The target is a protein from the Parcubacteria group containing a transcription elongation factor GreA/GreB C-terminal domain: MSDSLYFTRSGLTKIREDIEKLEKRLQDLQSQTAIVAEVGGDQWHDNSAYESLVIDIRGVDRRLAELHRILNAAKLVEPPTNVDKVTIGTKVKIICDGEVAMWEIVGFGESEPDLNFIAYNTPLAAIIMGRCKGEIVKGKIAGCPVTIEVLEIARAFS

The starting design is a 94-residue minibinder: MRRRGRRERRREREARRAFRRAVRRAARSRDLREIIRRAFIKGDAAGLGLEDQARILRDVLREEGFSPEEVERAAELLLRAWLGDEQYEAYVRQ

Predicted starting complex, target first:
Amino acid sequence: MSDSLYFTRSGLTKIREDIEKLEKRLQDLQSQTAIVAEVGGDQWHDNSAYESLVIDIRGVDRRLAELHRILNAAKLVEPPTNVDKVTIGTKVKIICDGEVAMWEIVGFGESEPDLNFIAYNTPLAAIIMGRCKGEIVKGKIAGCPVTIEVLEIARAFS
Amino acid sequence: MRRRGRRERRREREARRAFRRAVRRAARSRDLREIIRRAFIKGDAAGLGLEDQARILRDVLREEGFSPEEVERAAELLLRAWLGDEQYEAYVRQ
Repeated sequence: MSDSLYFTRSGLTKIREDIEKLEKRLQDLQSQTAIVAEVGGDQWHDNSAYESLVIDIRGVDRRLAELHRILNAAKLVEPPTNVDKVTIGTKVKIICDGEVAMWEIVGFGESEPDLNFIAYNTPLAAIIMGRCKGEIVKGKIAGCPVTIEVLEIARAFS
Repeated sequence: MRRRGRRERRREREARRAFRRAVRRAARSRDLREIIRRAFIKGDAAGLGLEDQARILRDVLREEGFSPEEVERAAELLLRAWLGDEQYEAYVRQ
């Protein structure tokens, strides 16, 4: 079974920027550690500062390893050429329990409620991925059964 | 440069009120999962930022007598429903 994570170009750019920021932070922390070690000084003060920097470095290293694992599993998807199915790069109008909602289906890590962005692998999006206009689909959100009808599918960008 | 005008602020206030009413109505079930389902599916409230939604959810549940543990669990469920587990983990580390 594939562990692929599907990204848009924007999502890939963001994760690469996040990695660059963390790499710069790591370099900064490492330079501070070297300064603390070279100064020597009072063992009480140096020990506390040094230990704090080591903890921070370990946290950044762990986060970088996580982002690299994600990037290694990443596959780029391009905007769709047609909008017959719910896919990354489409805007979808649905009705669930009599309530109408409009969502843009985005790539991994790009969920943003302010923009009505919902990543393809979130609970709601996963229920309707690959469905066509007019389909009625059953699924679960937060453990509760839901019935969703796909009303419209359109391009996500203009 | 984008300015937020009187109409935009009015829309935000109306969205907050609508979301608050939806959460309060769902809270009558006393079931956190049902509350989150209704809050998440209420699409018109989607124009509210995640922080606003979480704040309103917490406020309403406190007013309706849910325990502090239930309030925070509900907020977690809402955030995970919006972000998915991976993005939620990154969000809480900030």

On the target, the site includes a largely nonpolar patch formed by strand residues I94, C96, A101, W103 and I141 and helical L124. Acidic D97 and E99 border it, and loop residues from F108 to D114 extend the surface. The binder initially lays helix 2 against the strands, while helices 3 to 5 meet the loop. All structures and effects on binding described here come from computation, not measurement. Each variant is compared with its parent, the best design up to that point.

## Variant 1: G49K

Binder G49, in the loop before helix 3, makes a backbone hydrogen bond to target D114. Lysine here is predicted to be harmless but no help, and the parent stays. K49 rests against D114, but the hydrogen bond disappears, as does one from binder Q87 to the backbone of target S111. These losses may offset the benefit of a positive charge near an aspartate.

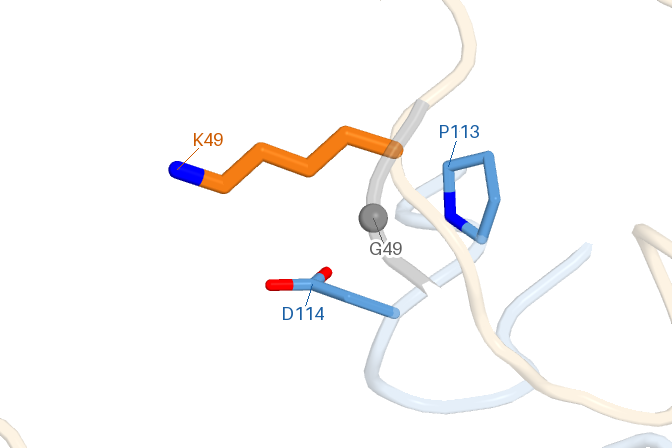
G49K beside target P113 and D114, with the old side chain in gray, the new one in orange and target residues in blue. The close-ups each come from a single predicted structure, whose polar contacts are dashed; the description keeps to bonds found in a majority of the models.

## Variant 2: I41V

Valine shortens binder I41, a helix 2 residue that lies against target C96 and I141. The variant ranks lower and is set aside. Its placement on the target is too uncertain for new contacts to be described. One possibility is that the nonpolar contact needs the full reach of isoleucine.

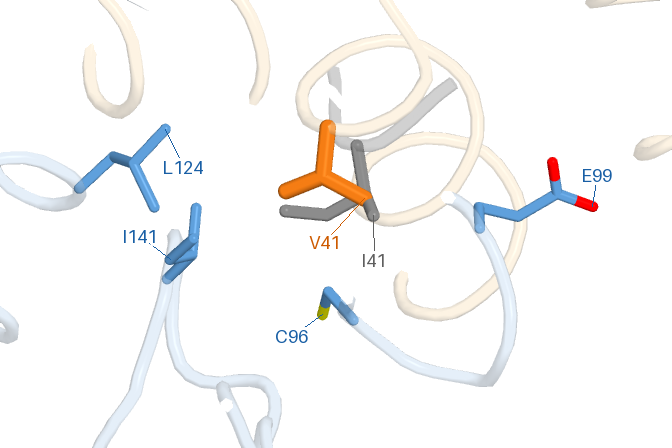
I41V with target C96, E99, L124 and I141.

## Variant 3: Q87R

In binder helix 5, Q87 touches target G109 and S111 and hydrogen bonds to the S111 backbone. Arginine is predicted to be harmful, so glutamine stays. No reliable arrangement of the complex emerges, leaving the cause open, although a neutral amide may fit against this loop more easily than a longer, charged group.

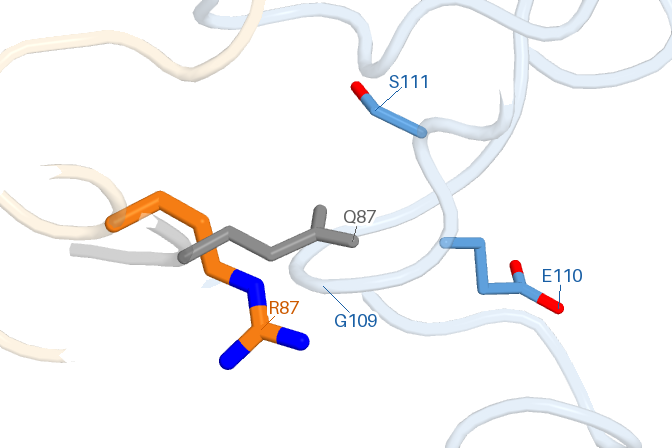
Q87R near target G109, E110 and S111.

## Variant 4: D44L

Binder D44, on helix 2, has no consistent partner on the target. With leucine in its place, predicted affinity rises sharply, and this variant becomes the parent. L44 nestles against target I94, A101 and W103, although binder W82 loses a backbone hydrogen bond to target S111. Aspartate is costly to remove from water, whereas leucine favors burial, so the gain probably comes from covering a nonpolar surface with a matching side chain.

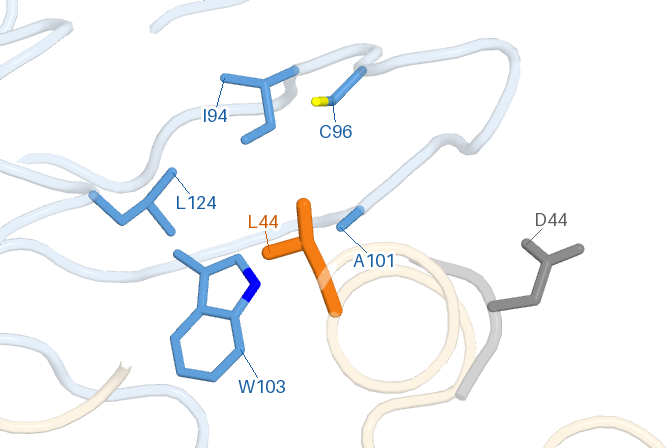
D44L among target I94, C96, A101, W103 and L124, with the old binder superimposed on the new pose.

## Variant 5: G49N

Asparagine replaces binder G49, which in this parent only grazes target D114. The ranking is essentially unchanged, and the substitution is not kept. N49 contacts D114, while binder R33 gains a hydrogen bond to the backbone of target A142 and binder K42 settles against target E99. Such polar contacts may do little more than replace interactions with water.

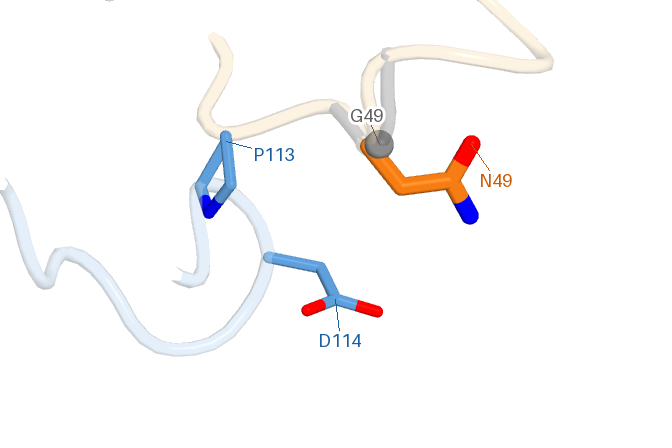
G49N beside target P113 and D114, with the old binder overlaid on the new pose.

## Variant 6: I41K

Binder I41 now sits against target C96, D97 and E99. Lysine at this position is predicted to destabilize the complex, and the parent stands. K41 forms a salt bridge with D97 but leaves C96 and E99. Binder K42 also loses its bridge to target E99, and binder R37 its contact with target V146. Apparently neither the new ion pair nor a new hydrogen bond from binder Q87 to target N121 repays these losses.

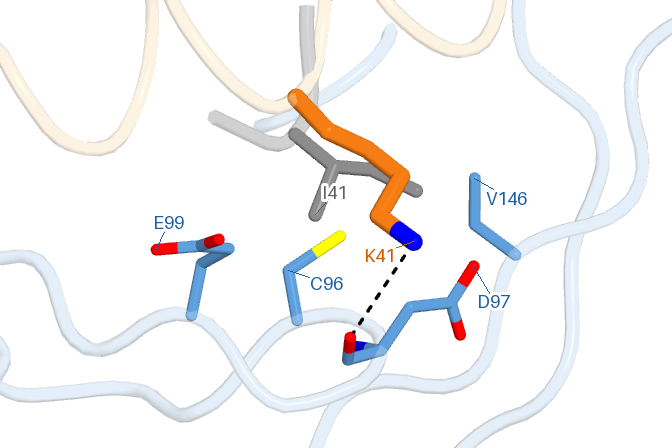
I41K with target C96, D97, E99 and V146.

## Variant 7: L44Q

Glutamine replaces binder L44, which covers target I94, A101 and W103. Predicted affinity falls, so leucine is retained. Q44 still reaches A101 and W103 but no longer I94. Its polar amide is probably a poorer match for this hydrophobic patch than leucine's branched hydrocarbon tip.

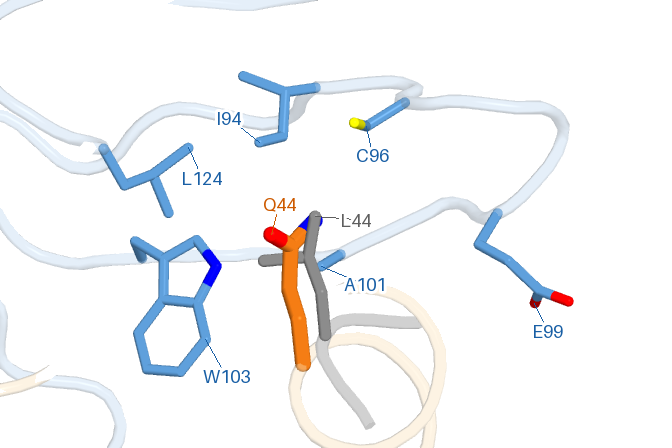
L44Q among target I94, C96, E99, A101, W103 and L124.

## Variant 8: I36A

Binder I36, on helix 2, leans on A142 in a target loop. Trimming it to alanine is predicted to be helpful, and the parent now carries I36A+D44L. A36 makes only glancing contact with A142, while binder Q87 gains a contact with target F108. Less bulk may let the binder seat itself better, but the local contacts alone do not explain the gain.

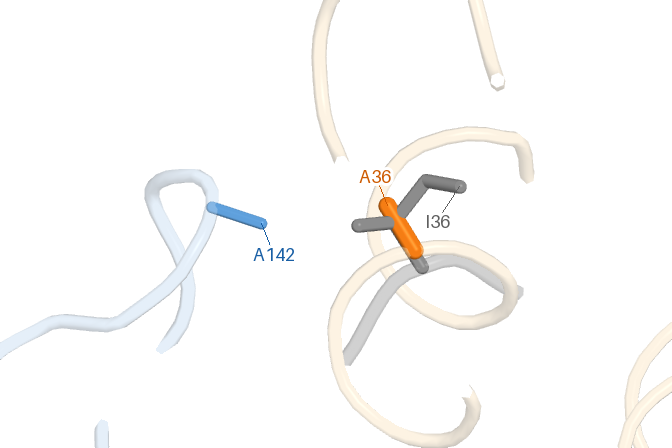
I36A opposite target A142.

## Variant 9: K42I

Isoleucine replaces binder K42, the helix 2 residue that forms a salt bridge with target E99. The substitution is predicted to be harmless, with no gain to carry forward. I42 touches E99, and new salt bridges link binder R38 to target D97 and E99, and binder R93 to target E66. The arginines may compensate for the missing lysine.

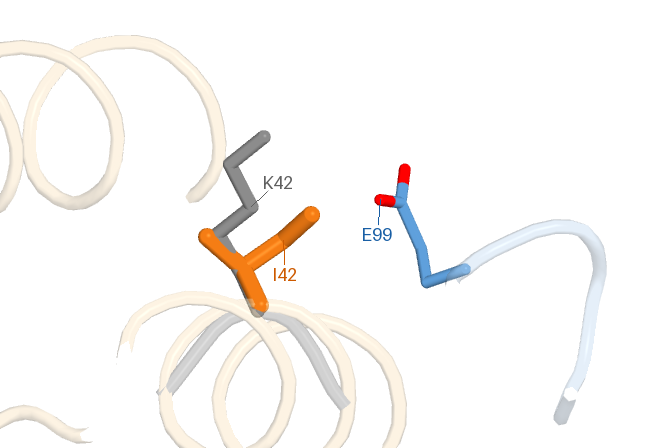
K42I next to target E99.

## Variant 10: L50W

Binder L50, in helix 3, rests on target P113. With tryptophan there, the variant ranks about level with the parent, which is kept. The larger ring spans target S111 and P113, but binder W82 loses P113 and binder Q87 loses target F108. The added bulk seems to redistribute contact along the loop without improving the fit.

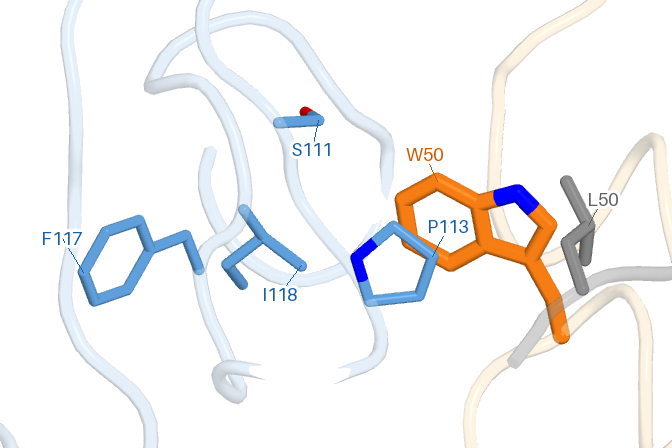
L50W with target S111, P113, F117 and I118.

## Variant 11: L44Q

In the parent containing A36, binder L44 contacts target A101, W103 and L124 and makes a backbone hydrogen bond to W103. Glutamine is predicted to be harmful in this setting too, and is dropped. Q44 keeps A101 and W103 and hydrogen bonds to the latter, but loses L124. In both backgrounds glutamine gives up an aliphatic partner, suggesting that nonpolar coverage is what matters here.

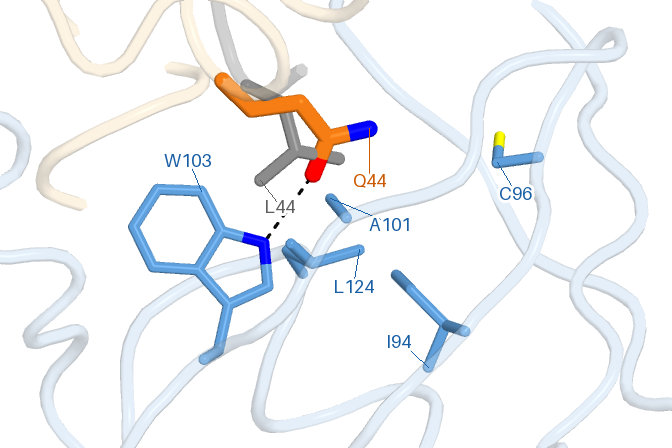
L44Q with target I94, C96, A101, W103 and L124.

## Variant 12: R33Q

Binder R33, in helix 2, donates a hydrogen bond to the backbone of target A142. Changing it to glutamine leaves predicted affinity about the same, and the parent remains. Q33 only brushes target A142, G143 and C144, and binder Q87 parts from target F108. The arginine's hydrogen bond therefore appears dispensable.

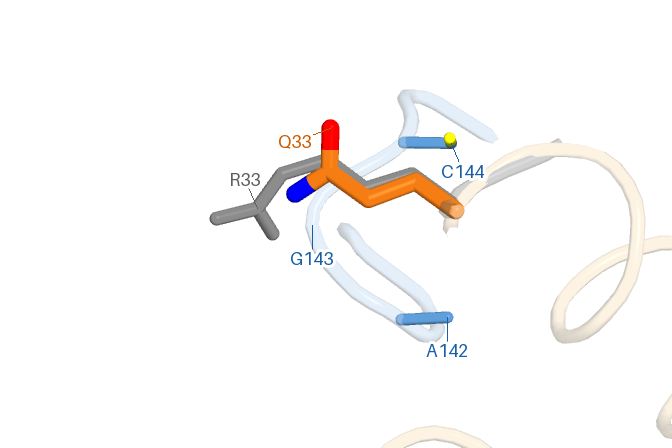
R33Q near target A142, G143 and C144.

## Variant 13: L44E

Glutamate replaces binder L44 at its seat on target A101, W103 and L124. The variant ranks far lower and is discarded. Of those partners E44 retains only W103, although it adds a hydrogen bond to target N116. The penalty exceeds that of similarly shaped glutamine, which points to the cost of placing a negative charge on a nonpolar patch with acidic neighbors. The poor showing of the original aspartate fits this reading.

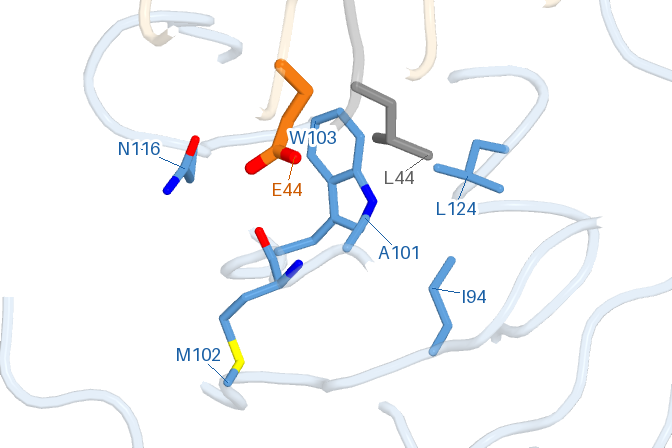
L44E among target I94, A101, M102, W103, N116 and L124.

## Variant 14: R37L

Binder R37, on helix 2, pairs with the charge of target D97 and lies along target C144 and V146. Leucine is predicted to be neutral and is not adopted. L37 contacts target I141 and C144, while binder R38 takes over the salt bridge to D97. The two roles of R37, packing and charge pairing, seem to be divided between neighbors at little cost.

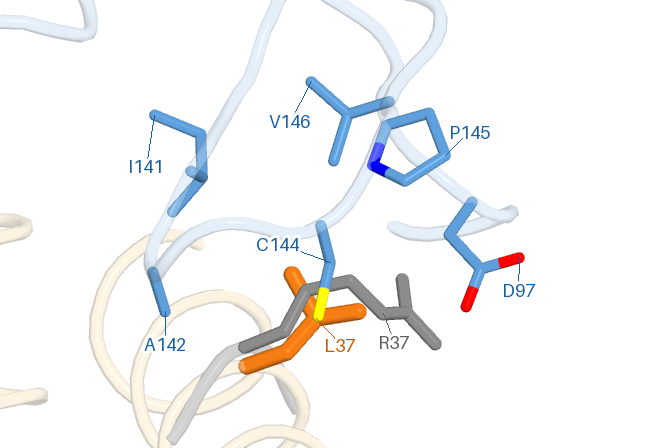
R37L with target D97, I141, A142, C144, P145 and V146.

## Variant 15: R33V

Valine replaces binder R33, the hydrogen bond donor to the backbone of target A142. Predicted affinity falls, and arginine stays. V33 skims target A142 and C144. Along the helix, binder R37, F40 and L44 lose target V146, L124 and A101 respectively, though L44 gains target C96. Since glutamine gives up the same hydrogen bond without penalty, a likelier cause is that β-branched valine, less suited to helices, disturbs how helix 2 sits.

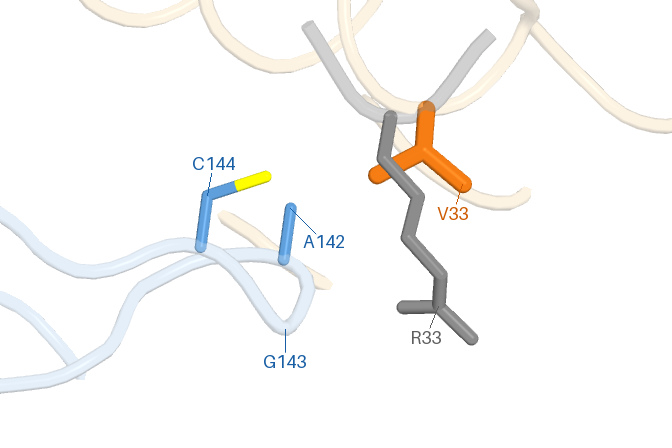
R33V beside target A142, G143 and C144.

## Variant 16: I41K

Lysine again replaces binder I41, now in the I36A+D44L parent, where isoleucine still meets target C96, D97 and E99. The substitution is predicted to destabilize the complex severely and is not kept. K41 touches only D97, without a salt bridge. The bridges from binder R37 and K42 to target D97 and E99 also vanish, along with the contact between R37 and target V146. Lysine probably both sacrifices nonpolar packing and crowds the positive charges already there.

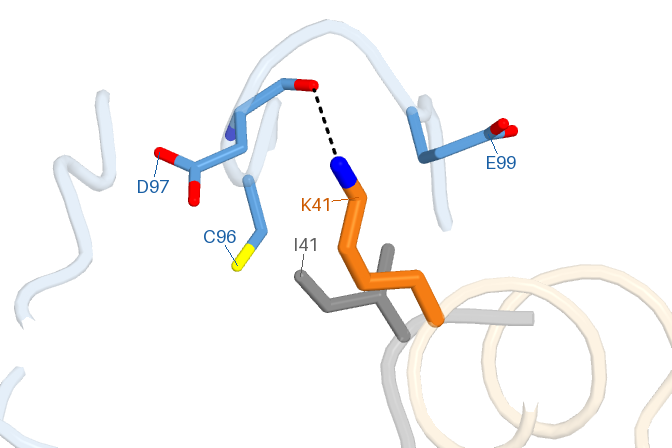
I41K facing target C96, D97 and E99.

## Variant 17: G49K

Binder G49 has only marginal contact with target D114 in the I36A+D44L parent. With lysine there, the variant ranks higher and becomes the parent. K49 lies against D114, and binder L50 gains a backbone hydrogen bond to the same aspartate. Binder R37 and L83 pick up target I141 and P113, while binder L44, A45 and Q87 lose target A101, E99 and F108, respectively. The same substitution is neutral in the starting design, where it costs a backbone hydrogen bond to D114. Here it brings one, which may explain the difference.

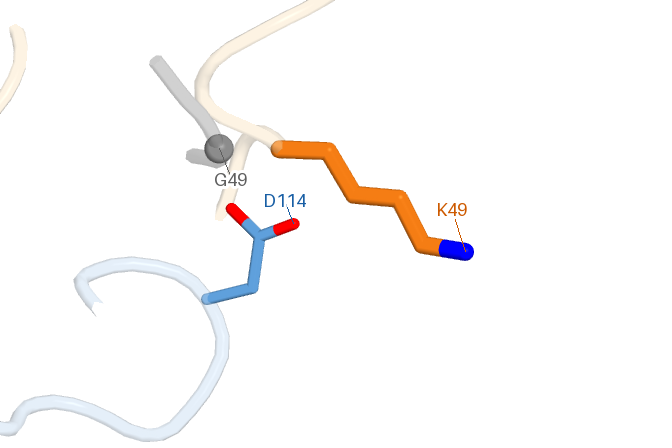
G49K next to target D114.

## The final design and the site's preferences

The best design overall carries I36A+D44L+G49K, ranks far higher than the start and has a confidently predicted interface: MRRRGRRERRREREARRAFRRAVRRAARSRDLREIARRAFIKGLAAGLKLEDQARILRDVLREEGFSPEEVERAAELLLRAWLGDEQYEAYVRQ

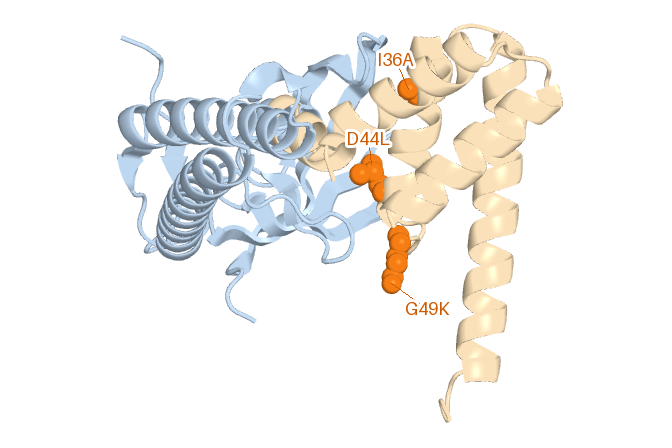
The whole final complex, with the target in pale blue, the binder in pale orange and side chains that differ from the start as orange spheres.

The predictions favor a hydrophobic face on binder helix 2. Leucine at position 44, against target W103, brings the largest gain, and isoleucine at 41, against target C96, outranks both valine and lysine. Binder F40 covers target L124 and I141, and binder W82 in helix 4 contacts target W103, P113 and I118, though neither is tested by substitution.

Around this core, the predictions favor a small alanine at binder position 36 and glutamine at 87, which hydrogen bonds to the target backbone from G109 to S111. Lysine at 49, beside target D114, is favored with I36A+D44L in place. Binder positions 37, 42 and 50 tolerate the hydrophobic replacements tried, and position 33 accepts arginine or glutamine.

The choices predicted to be harmful are a polar or, especially, acidic side chain at 44, a shorter or positively charged one at 41, valine at 33 and arginine at 87. Overall, the modelled complexes favor covering the target's nonpolar patch and leaving charge pairing to the binder residues at its edge.